# Side-chain edits in a minibinder against the phosphocarrier protein HPr

The binder covered a largely helical surface of the phosphocarrier protein HPr from Bacillota, where an arginine lay beside a nonpolar patch rich in alanine and methionine.

Target sequence: MIKRDFIIKNEIGLHARAAALFVQTTNRFASDIFLEKDTERVNAKSIMGIMALGISQNSKITIIVNGIDEEEAIEELSNLINNRLIEL

Starting binder sequence: SLRDLSNDQLIDSTMDKAFVLLHEIAAIVKSQGAKESSGEIEKLVQEMVADKDASLSIIQENGDKDAAQELKDLFQVNMNQVDSIVQ

Predicted starting complex, target first:
Amino acid sequence: MIKRDFIIKNEIGLHARAAALFVQTTNRFASDIFLEKDTERVNAKSIMGIMALGISQNSKITIIVNGIDEEEAIEELSNLINNRLIEL
Amino acid sequence: SLRDLSNDQLIDSTMDKAFVLLHEIAAIVKSQGAKESSGEIEKLVQEMVADKDASLSIIQENGDKDAAQELKDLFQVNMNQVDSIVQ
Repeated sequence: MIKRDFIIKNEIGLHARAAALFVQTTNRFASDIFLEKDTERVNAKSIMGIMALGISQNSKITIIVNGIDEEEAIEELSNLINNRLIEL
Repeated sequence: SLRDLSNDQLIDSTMDKAFVLLHEIAAIVKSQGAKESSGEIEKLVQEMVADKDASLSIIQENGDKDAAQELKDLFQVNMNQVDSIVQ
């Protein structure tokens, strides 16, 4: 199990296109993936779950990954959050 | 008009509209139930698809196969969620 904190820096946050890309990415992995903001935890493979958290610019989030491919998943999600989403 | 937008702006606009309609579908199901609201849900789904198809047509006319594929793939995330909401 890996837990990692992120600050969402892209202007749009995790809404619409960014949320869809995030969910598309999480669904590539066999691991269970959760996203936490404040005291709420959601299934990171569900776009409705992600949308319910209201993740905007400068939000602090935690990603929790548990499974056979957890190291690959957290690395790709880290690259997505820190690099690819900022380019949008 | 949509034709004034870049391919990235077309994808952004389509996903923004789809997100709003997805929220409306979820709210109707929560308040009225999926079976009781099936006609209204169908109209909202048709609107989501029509919005996507309008943008997709322009991206394809622009010859940008990568952007066209991206829009299709990201839009499918919303359609999968509609299926989950209405089951």

All structures and changes in binding described here were computed, not measured. The binder's first and third helices faced the target, reaching from its Arg17 across Ala20 to Ile47, Met48 and Met51.

## Methionine 48 to arginine

Changing binder methionine 48 to arginine greatly diminished predicted binding. This second-helix residue had made no steady target contact, yet the variant could not be placed reliably on HPr. The contacts did not explain the loss, and the edit was dropped.

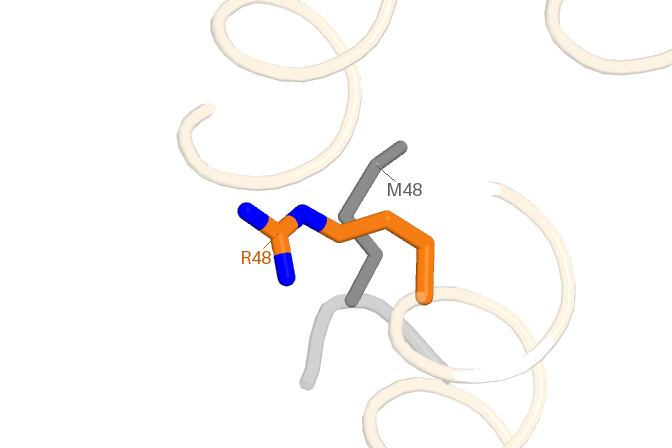
Binder methionine 48 to arginine, old side chain gray and new orange, with no target residue (otherwise blue) near enough to draw. Only one of the repeated predictions is pictured each time, with dashes for its possible hydrogen bonds; the text goes by what most predictions agree on, which may be fewer bonds.

## Glutamate 70 to aspartate, leucine 74 to glycine

After glutamate 70 to aspartate and leucine 74 to glycine, modelled binding was much weaker than at the start. On the third helix, Glu70 had formed a salt bridge with target Arg17, and Leu74 had covered target Ala20 and Leu21. No dependable complex emerged; shorter reach, lost packing or glycine's flexibility could each have contributed.

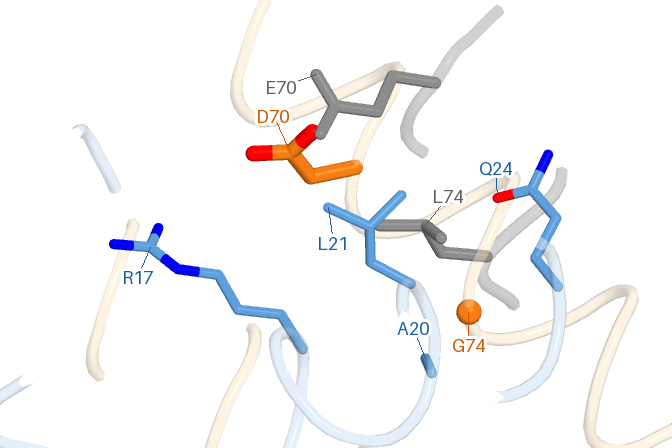
Glutamate 70 to aspartate and leucine 74 to glycine, beside target Arg17, Ala20 and Leu21.

## Phenylalanine 19 to valine, leucine 22 to valine

Phenylalanine 19 to valine with leucine 22 to valine was predicted to make the starting binder less potent. On the first helix, Phe19 had rested against target Ala16 and Met51, and Leu22 against target Met48. The shorter valines may have fallen short of this patch, although their placement was uncertain.

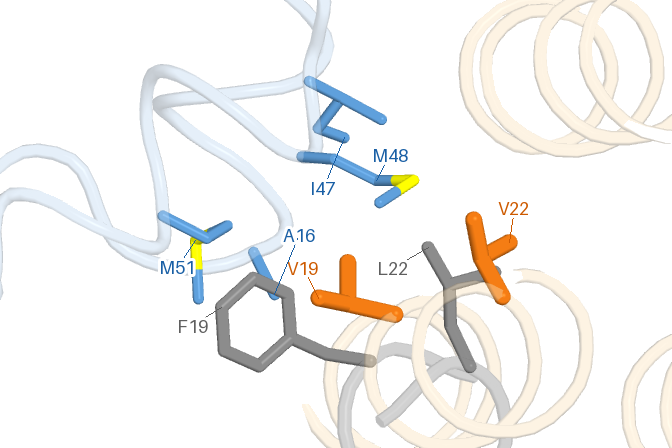
Phenylalanine 19 and leucine 22 to valine, beside target Ala16, Met48 and Met51.

## Phenylalanine 19 to valine, glutamine 81 to histidine

With phenylalanine 19 to valine and glutamine 81 to histidine, computed binding worsened sharply from the start. Gln81, on the third helix, had lain against target Ile47 and Met48 and hydrogen-bonded to the latter's backbone. A rigid ring might miss that bond, but the complex was unresolved and the valine's share unknown.

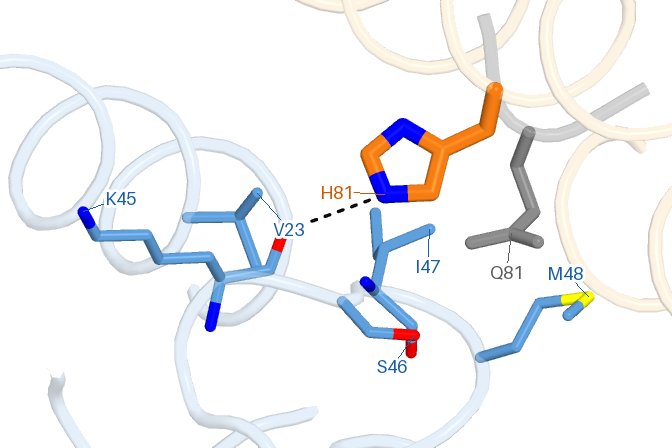
Glutamine 81 to histidine, beside target Ser46, Ile47 and Met48.

## Phenylalanine 19 to valine, methionine 48 to arginine

Combining phenylalanine 19 to valine with methionine 48 to arginine in the starting binder strongly destabilized the predicted complex. No reliable binding arrangement remained. The arginine had been damaging alone, so this round said little about removing the ring from target Ala16 and Met51.

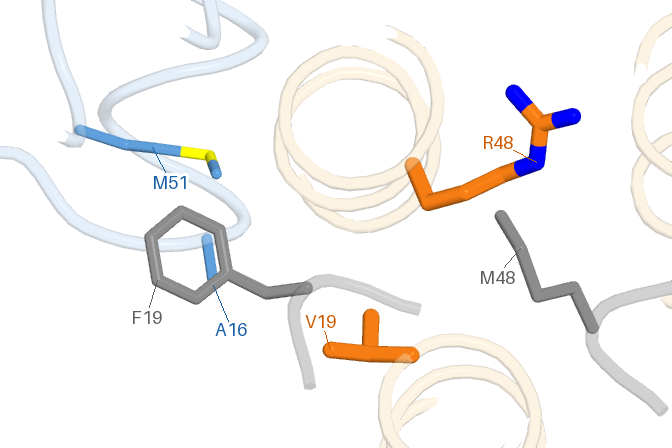
Phenylalanine 19 to valine and methionine 48 to arginine, overlaid on the earlier pose with target Ala16 and Met51.

## Methionine 15 to isoleucine, glutamine 81 to glutamate

Methionine 15 to isoleucine with glutamine 81 to glutamate diminished predicted binding relative to the start. Met15, on the first helix, had leaned on target Ala16 and Arg17, where a branched side chain might fit less easily. Glutamate, unlike glutamine, would bring charge against target Ile47 and Met48. Without a trustworthy structure, both explanations stayed tentative.

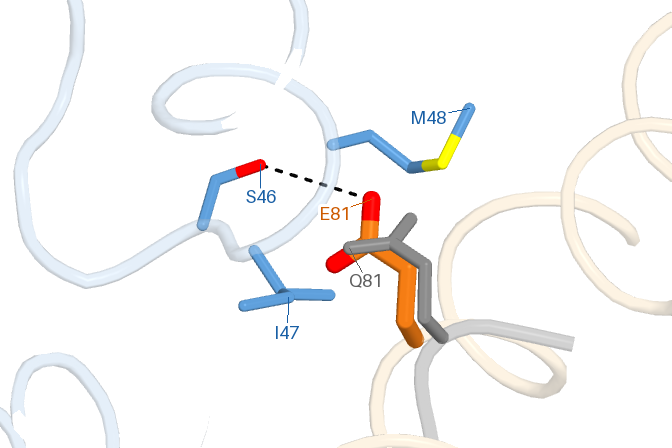
Glutamine 81 to glutamate, beside target Ser46, Ile47 and Met48.

## Lysine 17 to alanine, phenylalanine 19 to valine

Binding after lysine 17 to alanine and phenylalanine 19 to valine was computed to be far weaker than at the start. Binder Lys17, on the first helix, had no lasting target contact, making lost Phe19 packing the simpler explanation. However, the edits were not separated, and the variant's position was uncertain.

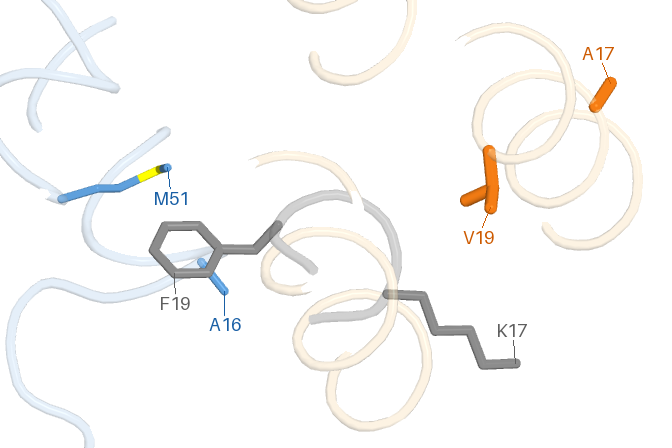
Lysine 17 to alanine and phenylalanine 19 to valine, overlaid on the earlier pose with target Ala16 and Met51.

## Leucine 22 to isoleucine, glutamate 70 to lysine

Leucine 22 to isoleucine and glutamate 70 to lysine were predicted to leave the starting binder much less potent. One reshaped a side chain touching target Met48, and the other reversed a charge paired with target Arg17. Either might explain why no convincing complex formed.

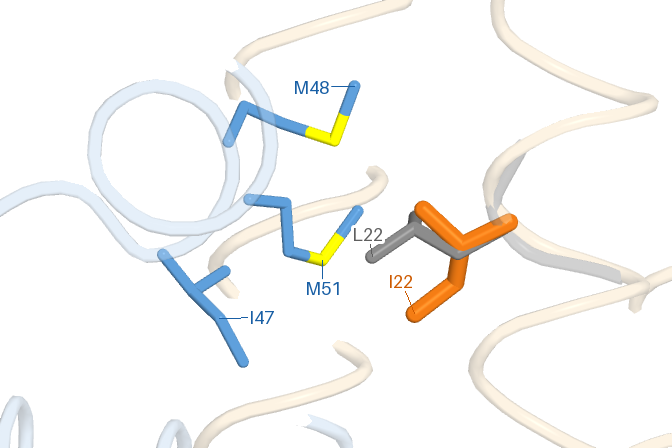
Leucine 22 to isoleucine, overlaid on the earlier pose with target Ile47, Met48 and Met51.

## Aspartate 12 to glutamate, glutamate 70 to tryptophan

With aspartate 12 to glutamate and glutamate 70 to tryptophan, modelled binding worsened greatly from the start. Asp12, on the first helix, and Glu70 had both formed salt bridges with target Arg17. The new contacts were uncertain, but lengthening one acid and replacing the other with a bulky ring probably disturbed that pairing.

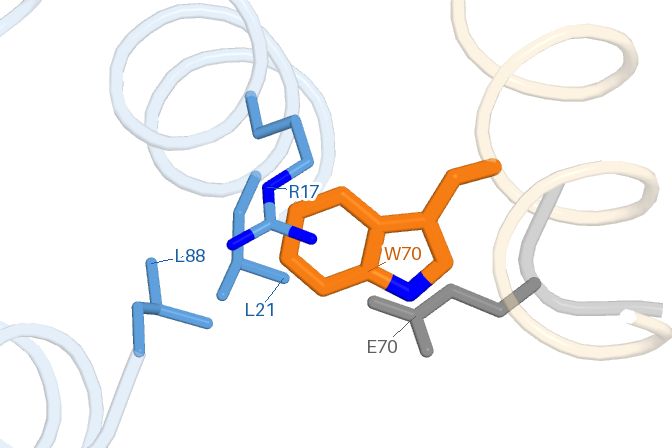
Glutamate 70 to tryptophan, beside target Arg17, Leu21 and Leu88.

## Glutamate 70 to lysine

Glutamate 70 to lysine alone was strongly destabilizing for predicted binding. A positive charge replaced an acidic partner of target Arg17, and the binder had no well-defined placement. Together with the aspartate and tryptophan variants, this suggested a need for negative charge and perhaps sufficient reach. The start remained the best design so far.

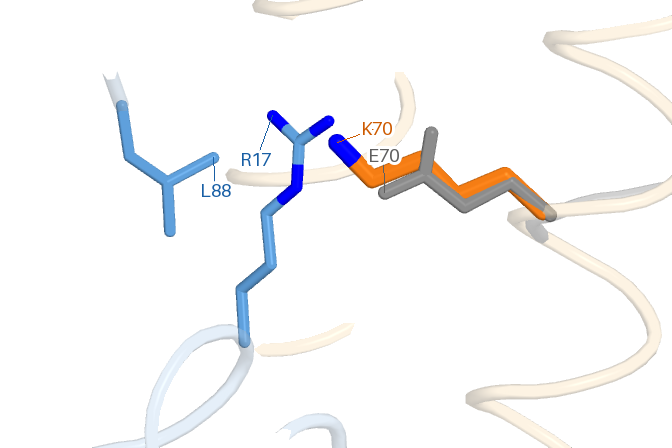
Glutamate 70 to lysine, overlaid on the earlier pose with target Arg17 and Leu88.

## Alanine 26 to tryptophan, glutamine 60 to glutamate

Alanine 26 to tryptophan with glutamine 60 to glutamate greatly enhanced predicted binding. Position 26, on the first helix, touched target Met48 before and after, but a broad indole ring could plausibly bury more of that methionine than a methyl group. Position 60, on the second helix, had no steady target contact in either form. Both edits were carried forward.

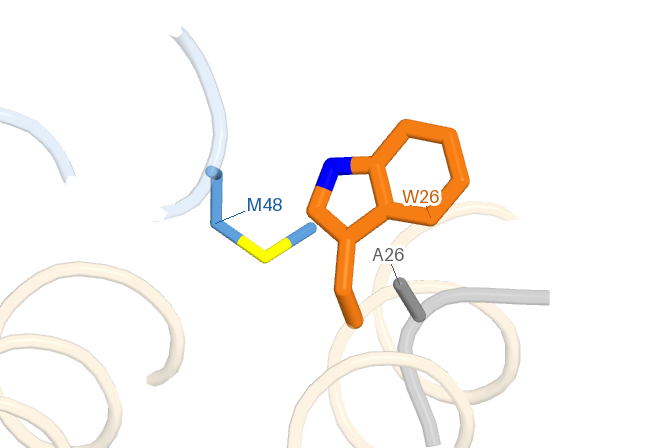
Alanine 26 to tryptophan, beside target Met48.

## Lysine 43 to arginine

After lysine 43 to arginine, computed binding was stronger than in the best design so far. Neither side chain at this second-helix position engaged HPr consistently, so the contacts offered no explanation. The edit was kept.

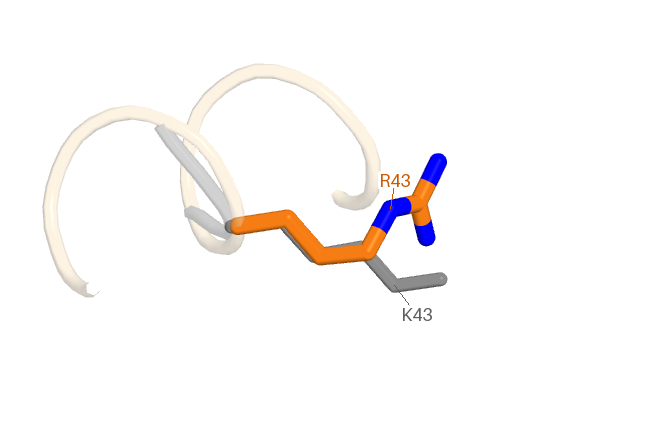
Lysine 43 to arginine, with no target residue near enough to draw.

## Tryptophan 26 to alanine, valine 82 to alanine

Tryptophan 26 to alanine with valine 82 to alanine was predicted to render the best design so far much less potent. Ala26 only grazed target Met48, where the ring had packed, while position 82 on the third helix had no steady target contact either way. Lost methionine coverage seemed the likelier cause, and neither edit was kept.

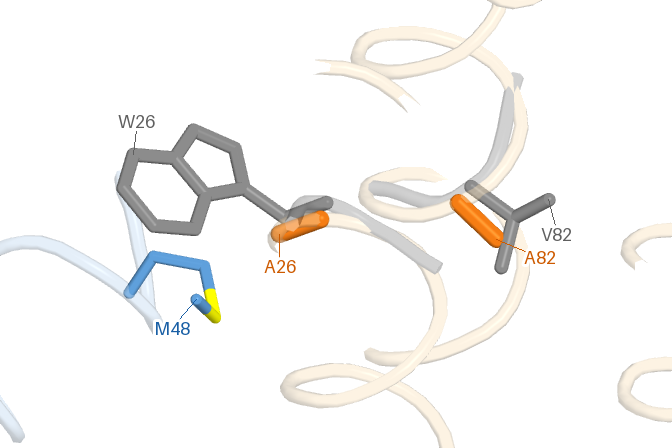
Tryptophan 26 and valine 82 to alanine, with target Met48.

## Tryptophan 26 to alanine, lysine 72 to glutamate

With tryptophan 26 to alanine and lysine 72 to glutamate, modelled binding worsened sharply against the best design so far. Ala26 still touched target Met48, but binder Phe19 and His23 no longer did, suggesting that the tryptophan helped organize their packing. Position 72, on the third helix, stayed off the interface. The pair was discarded.

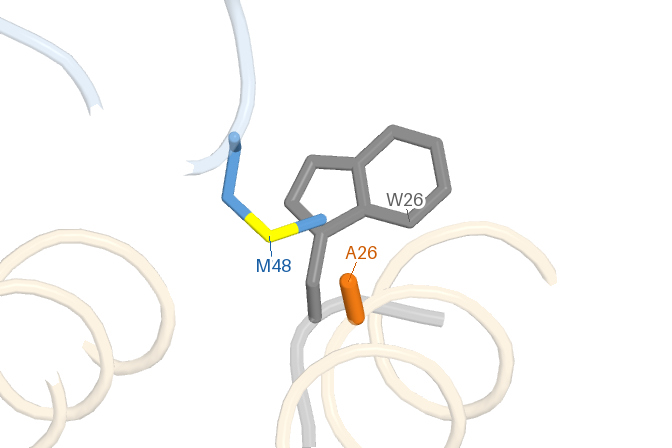
Tryptophan 26 to alanine, beside target Met48.

## Phenylalanine 19 to valine, asparagine 62 to arginine

Phenylalanine 19 to valine with asparagine 62 to arginine strongly destabilized predicted binding and was not retained. In the best design so far, Phe19 met target Met48 and Met51, whereas valine met Ala16 and Met51. Position 62, on the second helix, held no steady target contact, so losing reach to target Met48 was the more plausible cause.

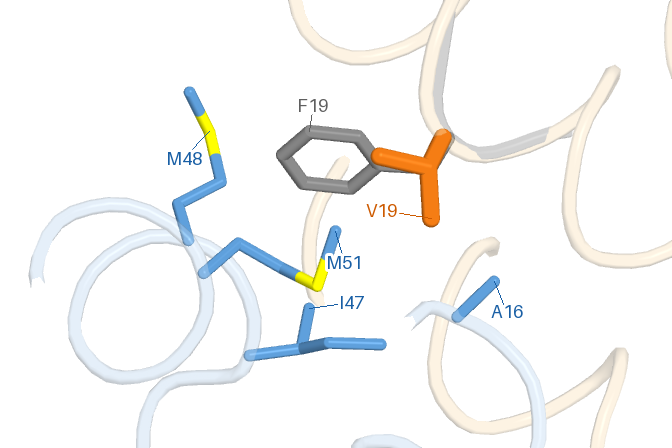
Phenylalanine 19 to valine, beside target Ala16, Met48 and Met51.

## Lysine 72 to glutamate, valine 82 to alanine

Lysine 72 to glutamate with valine 82 to alanine enhanced predicted binding over the best design so far, and both were kept. Neither position steadily touched HPr, but binder Gln81 gained a hydrogen bond to the backbone of target Ile47, perhaps through a small adjustment of the third helix. The result also pointed to removal of Trp26 as the reason these edits had fared poorly earlier.

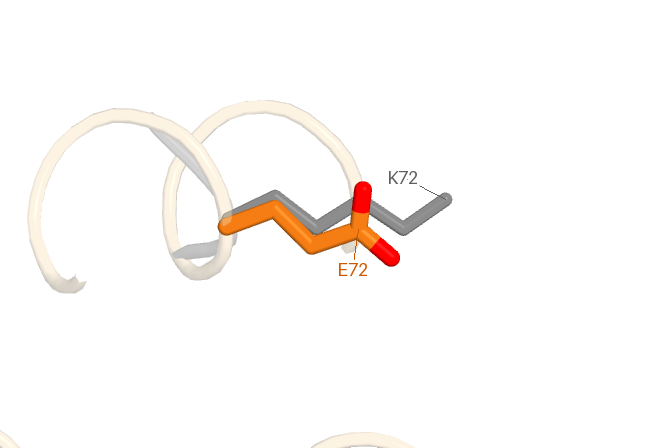
Lysine 72 to glutamate, with no target residue near enough to draw.

## Phenylalanine 19 to valine, serine 37 to glycine

After phenylalanine 19 to valine and serine 37 to glycine, computed binding was far weaker than in the best design so far. Phe19 had spanned target Ile47, Met48 and Met51, while valine reached only Met51. Binder loop position 37 made no lasting target contact, so reduced packing again seemed responsible. Both edits were dropped.

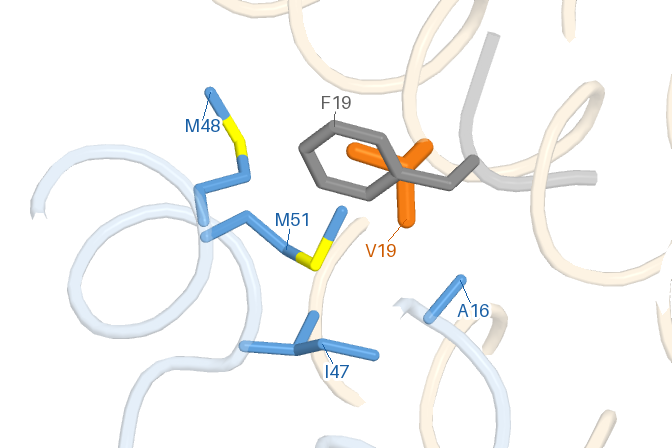
Phenylalanine 19 to valine, beside target Ile47, Met48 and Met51.

## The resulting design

The overall best design carried alanine 26 to tryptophan, lysine 43 to arginine, glutamine 60 to glutamate, lysine 72 to glutamate and valine 82 to alanine. Its predicted binding was far better than the start's, and its interface was modelled with confidence.

Final binder sequence: SLRDLSNDQLIDSTMDKAFVLLHEIWAIVKSQGAKESSGEIERLVQEMVADKDASLSIIEENGDKDAAQELEDLFQVNMNQADSIVQ

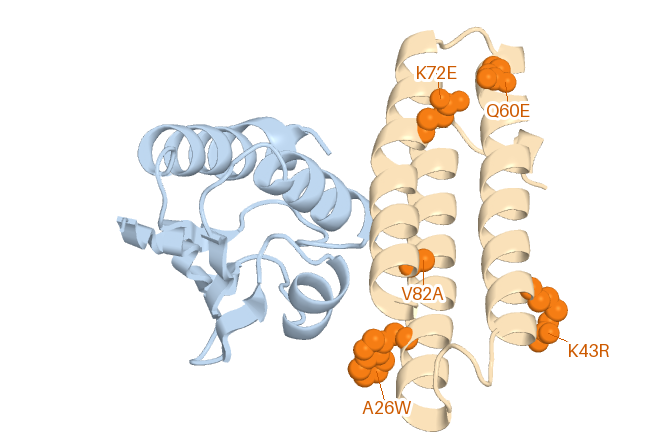
The whole final complex, target pale blue and binder pale orange, with side chains that differ from the start as orange spheres.

## What the predictions favored

Around target Arg17, the predictions favored a binder with acidic Asp8, Asp12 and Glu70, backed by nonpolar Ile11 and Met15. Around target Met48, they favored large side chains: Phe19, Leu22, His23 and Trp26. Hydrophobic binder Leu74 and Val77 covered the region around target Ala20, while neutral Gln81 hydrogen-bonded to target Ser46 and the Ile47 backbone. Binder positions 8, 11, 23 and 77 were never varied, so their roles rested on the structures alone.

The clearest things to avoid were positive charge at binder position 70 and arginine at binder position 48, each unfavorable by itself. Paired edits also argued against shrinking positions 19, 26 or 74, placing β-branched residues at 15 or 22, and replacing the amide at 81.